The target was a UspA domain protein from Halobacteriales, a member of the universal stress protein family.

Target sequence: MYDRVLVPTDGSEGTNEAVTHAIDIAEQYGATLHTLYVVESTRSNETPDDDPLHRVQEAGQKAVDRIVKRAQDAGVTSVEATVTRGVPATEILTYVTEMEIDIAVMATAGRSGESRDLLGSISESVVRESPVPVLLVNVGEAV

Starting minibinder, 64 residues: QKYYELYLYIRDPDGKEIIPIRLDPDISEEEEKEIEEYLEKLKKKFPKYAPALDLFLKEWKKFR

Folding the sequences together gives this model.
Amino acid sequence: MYDRVLVPTDGSEGTNEAVTHAIDIAEQYGATLHTLYVVESTRSNETPDDDPLHRVQEAGQKAVDRIVKRAQDAGVTSVEATVTRGVPATEILTYVTEMEIDIAVMATAGRSGESRDLLGSISESVVRESPVPVLLVNVGEAV
Amino acid sequence: QKYYELYLYIRDPDGKEIIPIRLDPDISEEEEKEIEEYLEKLKKKFPKYAPALDLFLKEWKKFR
């Protein structure tokens, strides 16, 4: 029985379909939906008068808050949202282990007809190292 | 053209291999039955992943 579903987000529209699937899974199975935004630290974000790291953290918080609202509106009763700092693939994998996630749901940057680019670097790393199943959602329009 | 693809990746516990399973919305009814039979064989071979394989098929059928 699957109890905990993770959907990482970068706040972009590219993750919308993965979020849709994660919410559906959580609602259908009475699972807790976990959403995670990873703030990738950079040394250039340390300006004193304009705190770009705070703005990125705020944007990350808004992104996960939108997912919480979507999940609640769809009937998911248990939702956990986290914003953390680090290397995205590493933080996702650590989260999977520490929070005992049963399945991760992720978007990919793959394009139709370009199978070598199916996985983005983050999703490729997660798929390669994940101790749990990973559902990848690849939706878009061929250029 | 728009595309929609679902993949499930599971790790073969004995072979340390990652098993990719892909479902497209444009498959025929005959191909769908073949995929369902394949997933049933995978569930018997890897009982640990039976819930994930069932979930994968349900999501695909719902959203295709």

The site combined a target strand, running from Val134 to Glu141, with a neighboring helix bearing His21, Asp24 and Ile25. The binder's first strand paired with that strand through backbone hydrogen bonds, while its second helix lay against the target helix. All structures and effects on binding were computed predictions, not measurements.

Each mutant was made from, and compared with, the best binder up to that point, called the working design.

## Mutant 1: L6V, I18V, F63L

The swaps L6V, I18V and F63L were predicted to weaken binding. Each shrank a hydrophobic side chain. Val6 only grazed target His21 and Val137, Val18 lost target Val127, and Leu63 hardly reached the helix where Phe63 had covered target Thr20, His21 and Asp24. Looser packing probably explained the loss, though no swap could be singled out.

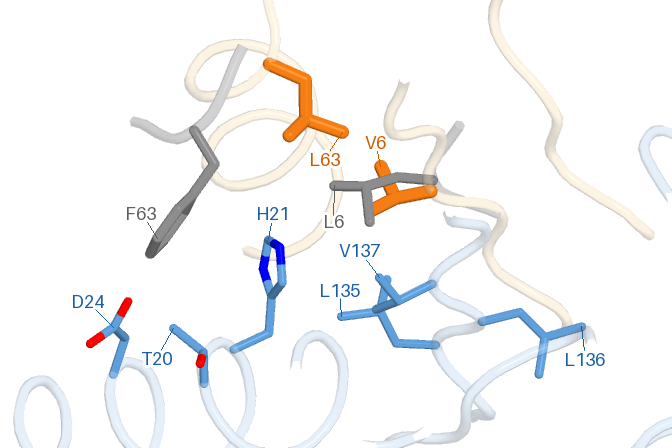
L6V and F63L near target Thr20, His21, Asp24 and Val137, with old side chains gray, new ones orange and target residues blue. In every panel, a dashed line is a polar contact in that particular model; the text follows the consensus of the predictions, so the two can differ.

## Mutant 2: E5Q, L8I, L55R

With E5Q, L8I and L55R, the binder came out far behind in the prediction. It could not be placed reliably, so its new contacts were unknown. Leu55 had nestled against target Ile25, Tyr29 and Ile103, a hydrophobic patch plausibly unsuited to charged arginine.

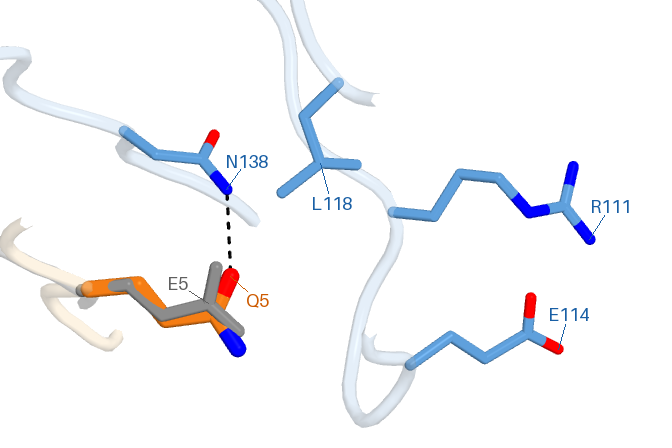
E5Q with target Arg111, Glu114, Leu118 and Asn138.

## Mutant 3: I18K, Y49M, L55M

Combining I18K, Y49M and L55M was predicted to be harmful. Lys18 traded packing against target Arg128 for a hydrogen bond to the target's Ser130 backbone, and Met55 added target Tyr2. However, Met49 lost tyrosine's contact with target Pro133, and binder Pro51 and Ala52 left target Tyr2. These losses may have outweighed the gains.

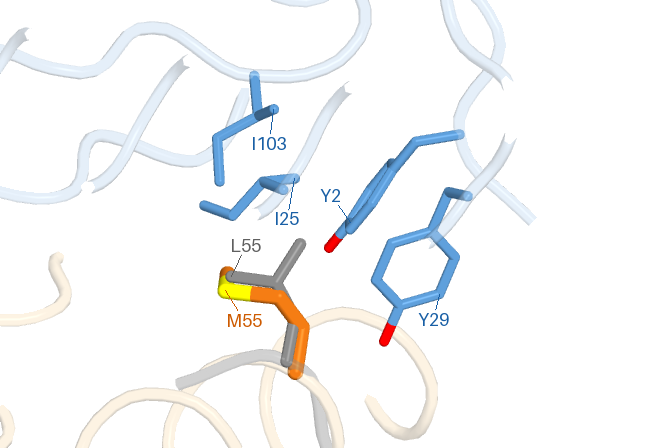
L55M among target Tyr2, Ile25, Tyr29 and Ile103.

## Mutant 4: Q1S, K2I, F63M

The mutant carrying Q1S, K2I and F63M was predicted to bind worse. Ser1 and Ile2 preserved the contacts with target Ala142 and Glu141, whereas Met63 no longer rested on the target helix. Losing the aromatic ring was therefore the likeliest cause.

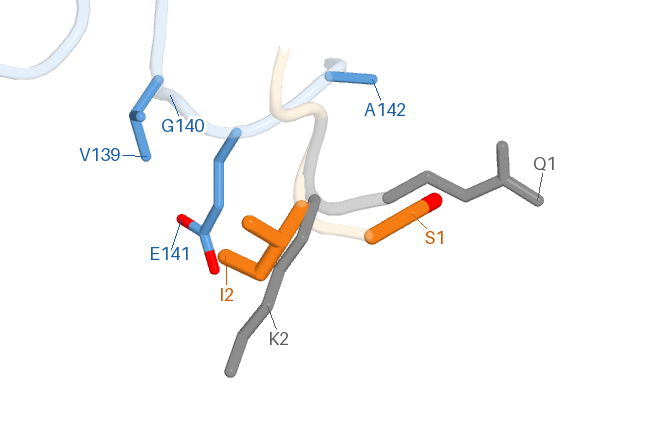
Q1S and K2I beside target Val139, Gly140, Glu141 and Ala142.

## Mutant 5: F63E

F63E alone was predicted to weaken binding greatly. Glu63 kept target His21 but lost Thr20 and Asp24, and binder Glu59 and Lys62 also stopped packing against that aspartate. Glutamate probably carried a double cost, removing a broad nonpolar face and bringing negative charge toward an acidic target residue.

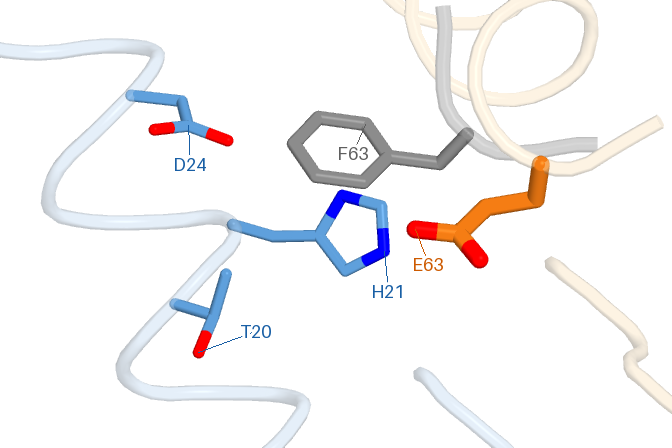
F63E facing target Thr20, His21 and Asp24.

## Mutant 6: K2D, L6R, F56V

Together, K2D, L6R and F56V were predicted to be very harmful, and no dependable complex emerged. Leu6 had sat against target His21 and Val137, and Phe56 against target Leu135. Introducing charge and removing hydrophobic bulk there may have disrupted the middle of the interface.

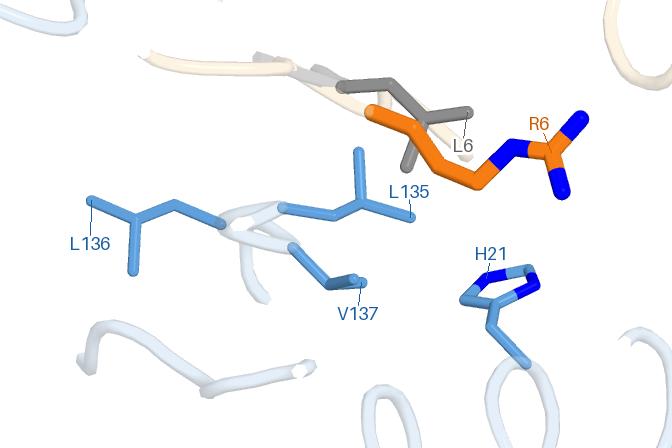
L6R with target His21, Leu135, Leu136 and Val137.

## Mutant 7: E5K, L6I, F63Y

The set E5K, L6I and F63Y came out behind in the prediction. Lys5 formed a salt bridge with target Glu17, and Tyr63 hydrogen-bonded to target Glu17 and His21. Yet Tyr63 left target Thr20 and Asp24, Ile6 lost target His21, and backbone bonds to target Gly140 and Ala142 disappeared. The new polar contacts apparently could not compensate.

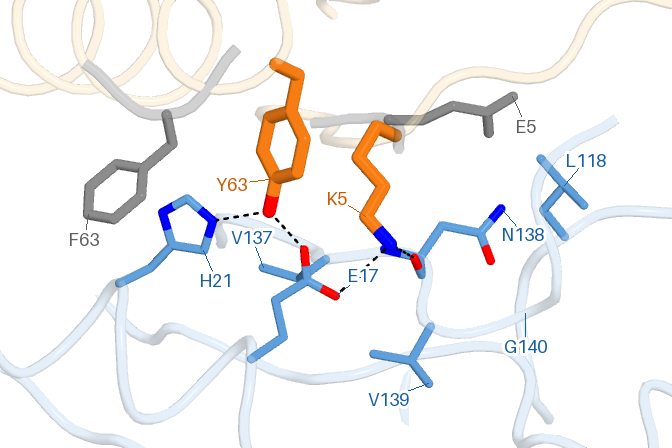
E5K and F63Y near target Glu17, His21 and Asn138.

## Mutant 8: L55I

L55I, in the binder's second helix, was predicted to strengthen binding. Ile55 retained target Ile25 and Tyr29 while exchanging Ile103 for Tyr2, and binder Tyr7 gained packing against target Leu136. Isoleucine, similarly hydrophobic but branched nearer the backbone, seemed to fit this patch better. This mutant replaced the starting binder as the working design.

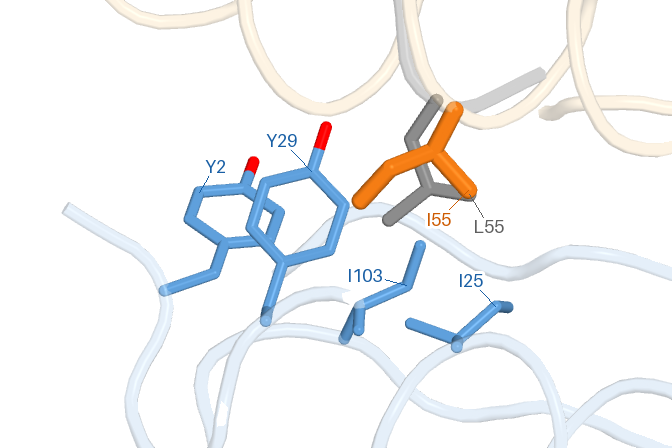
L55I among target Tyr2, Ile25, Tyr29 and Ile103.

## Mutant 9: Y3Q, L6N, K48L

After Y3Q, L6N and K48L, the binder was predicted to bind far worse, and its placement was uncertain. Lys48 had merely brushed target Tyr2, but Tyr3 had lain along target Asn138 to Glu141, and Leu6 against target His21 and Val137. Polar amides were probably poor substitutes for those packing side chains.

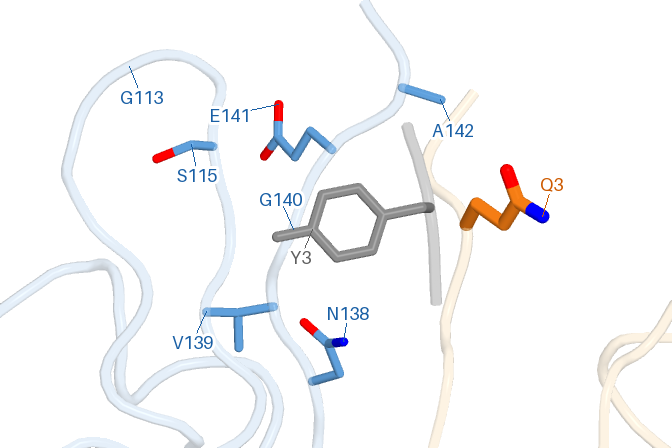
Y3Q alongside target Asn138 through Ala142.

## Mutant 10: Q1S, Y9F, P20E

Q1S, Y9F and P20E were predicted to be helpful, and all entered the working design. Ser1 kept the backbone bond to target Ala142, and Phe9 kept tyrosine's contacts with target Val127, Val134 and Leu136. Binder position 20 stayed off the interface. Dropping a hydroxyl may have suited the hydrophobic surroundings, but contacts elsewhere were both gained and lost, leaving no clear explanation.

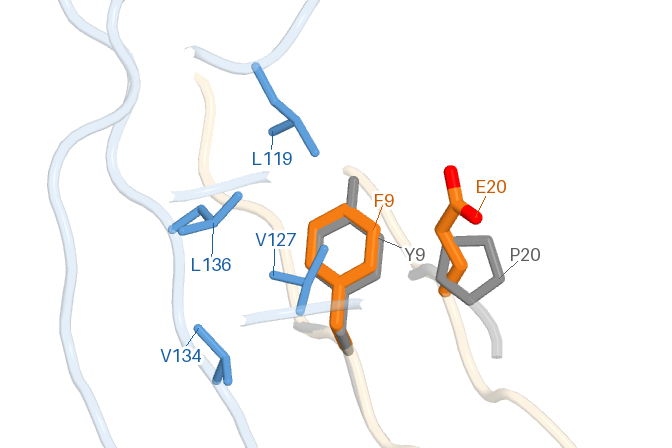
Y9F and P20E with target Leu119, Val127, Val134 and Leu136.

## Mutant 11: Y4R, I10F, I35M

Adding Y4R, I10F and I35M put the binder ahead in the prediction, and all were carried forward. Like tyrosine, Arg4 hydrogen-bonded to target His21 and touched target Val139, but it also formed a salt bridge with target Glu17. Phe10 still met target Pro133, and Met35 remained outside the interface. The charge pair was a plausible contributor, though it was not tested alone.

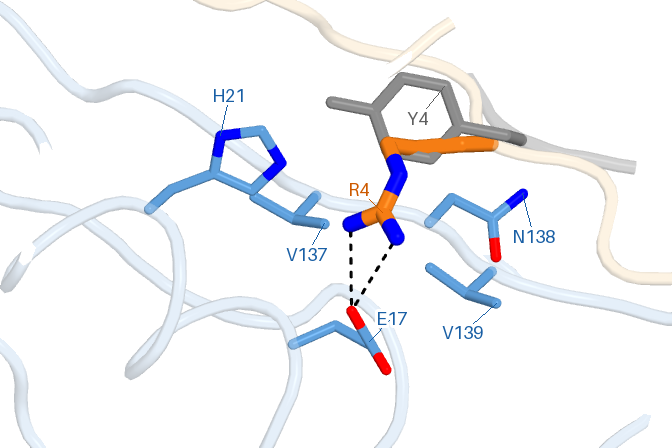
Y4R near target Glu17, His21 and Val139.

## Mutant 12: F63L

On its own, F63L was predicted to weaken binding. Leu63 reached target His21 but no longer Thr20 or Asp24, and binder Arg4 lost its hydrogen bond to that histidine. Hydrophobicity alone seemed insufficient without the ring's reach and flat shape.

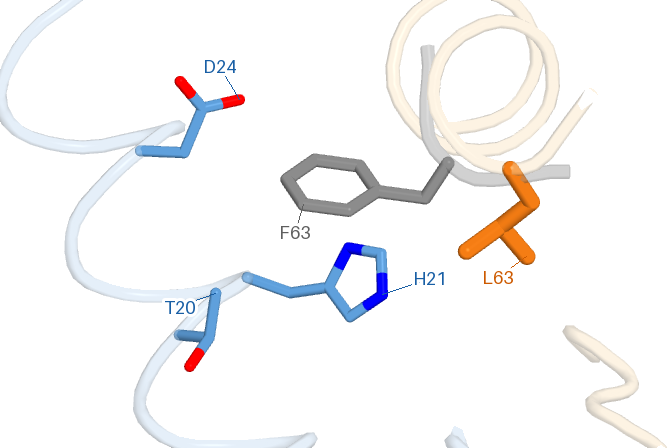
F63L facing target Thr20, His21 and Asp24.

## Mutant 13: R11L

R11L was predicted to be harmless but offered no advantage, so it was not kept. Arg11, in the binder's first strand, had hydrogen-bonded to the backbone of target Arg128, while Leu11 made no lasting contact. That bond apparently contributed little.

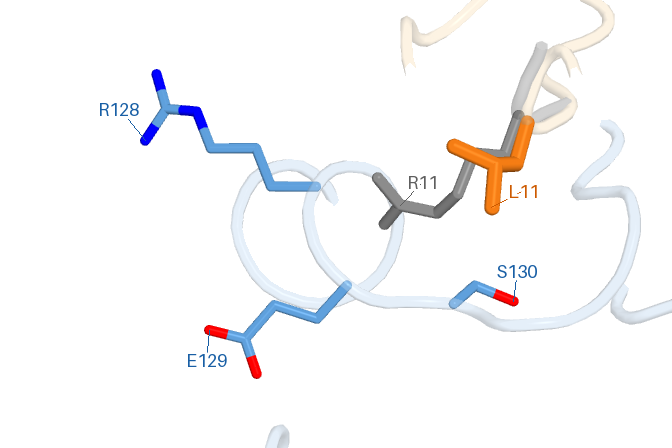
R11L beside target Arg128, Glu129 and Ser130.

## Mutant 14: P25S, F46Y, E59Q

P25S, F46Y and E59Q came out about level in the prediction, leaving the working design unchanged. The first two lay in loops off the interface. Gln59 turned a like-charge encounter with target Asp24 into a hydrogen bond, but stopped packing against it, so the effects may have cancelled.

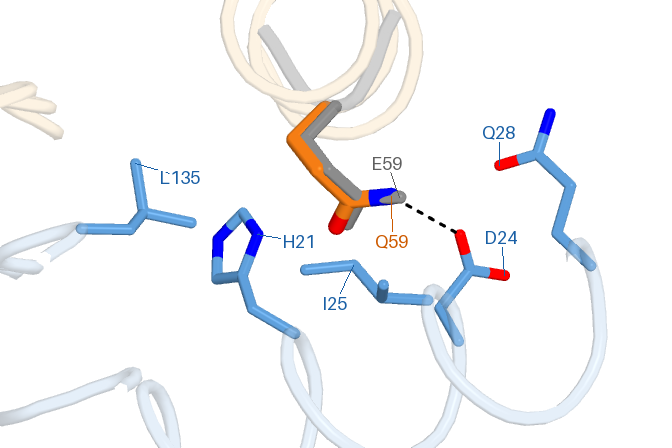
E59Q near target His21, Asp24, Ile25 and Gln28.

## Mutant 15: Y7V, F9V, F63K

The binder with Y7V, F9V and F63K was predicted to bind worse. Both valines preserved the strand's backbone bonds, but Val9 lost target Leu136, and Lys63 lost target Thr20 and Asp24. Intact strand pairing seemingly could not make up for reduced side-chain coverage.

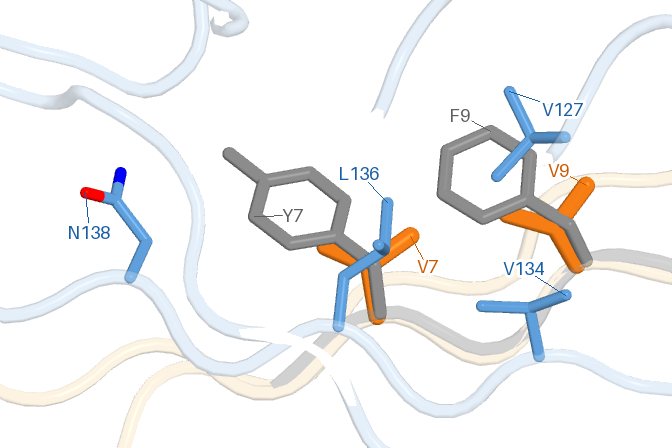
F9V and Y7V with target Val127, Val134, Leu136 and Asn138.

## Mutant 16: Y3N, K48R, E59F

Y3N, K48R and E59F were predicted to weaken binding sharply. Phe59 spread onto target Leu135 but could not keep glutamate's hydrogen bond to target His21, and Arg48 still only skimmed target Tyr2. Asn3 disengaged, and the backbone bonds to target Gly140 and Ala142 vanished. Fraying of the binder's strand end may have contributed.

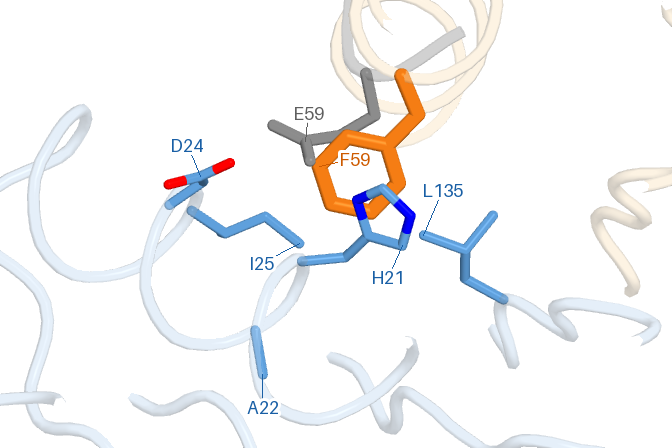
E59F among target His21, Asp24, Ile25 and Leu135.

## Mutant 17: Y7F, R11H, P51M

The combination Y7F, R11H and P51M was predicted to be roughly neutral and was not adopted. Phe7 held target Leu136 as tyrosine had, His11 added a hydrogen bond to the target's Val127 backbone, and Met51 extended beyond target Tyr2 to Met1 and Tyr29. Binder Lys2 and Ile18 lost target Val139 and Val127, respectively, perhaps offsetting those gains.

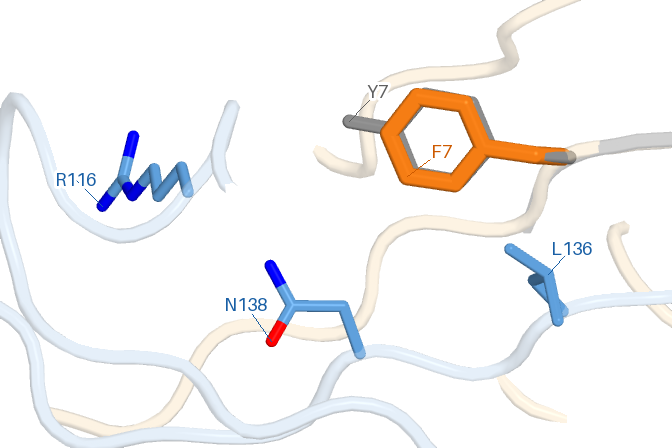
Y7F with target Arg116, Leu136 and Asn138.

## The resulting design

The best design overall was mutant 11, carrying Q1S, Y4R, Y9F, I10F, P20E, I35M and L55I. It was predicted to bind far better than the starting binder, with a confidently modelled interface.

Final sequence: SKYRELYLFFRDPDGKEIIEIRLDPDISEEEEKEMEEYLEKLKKKFPKYAPALDIFLKEWKKFR

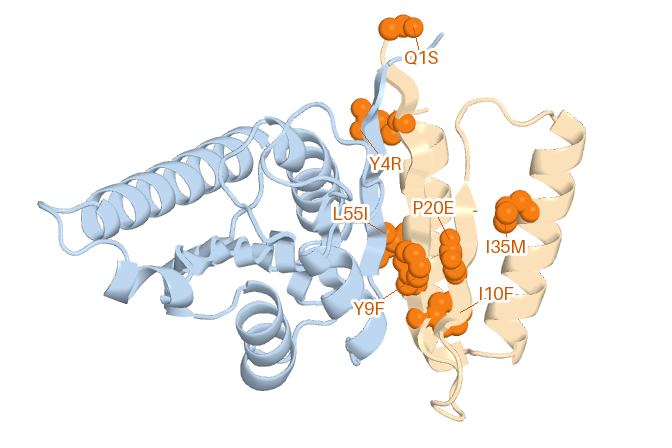
The final complex, with the target pale blue, the binder pale orange and side chains that differ from the start as orange spheres.

## What the target wanted

The predictions favored a binder strand paired along target Val134 to Ala142, with Tyr3, Leu6 and Phe9 providing side-chain coverage and Arg4 reaching target Glu17. Most of these preferences came from grouped swaps and remained tentative. Single swaps gave firmer evidence on the binder's helix: isoleucine beat leucine at position 55, against target Tyr2, Ile25 and Tyr29, and phenylalanine beat leucine and glutamate at position 63, across target Thr20, His21 and Asp24.

Binder position 11 was tolerant, and extra hydrogen bonds did not reliably help. The predictions favored keeping Phe63, since every mutant lacking it fell behind. They also favored avoiding the binder changes seen in the largest losses: polar amides at position 3, polar or charged side chains at 6, arginine at 55 and negative charge at 63.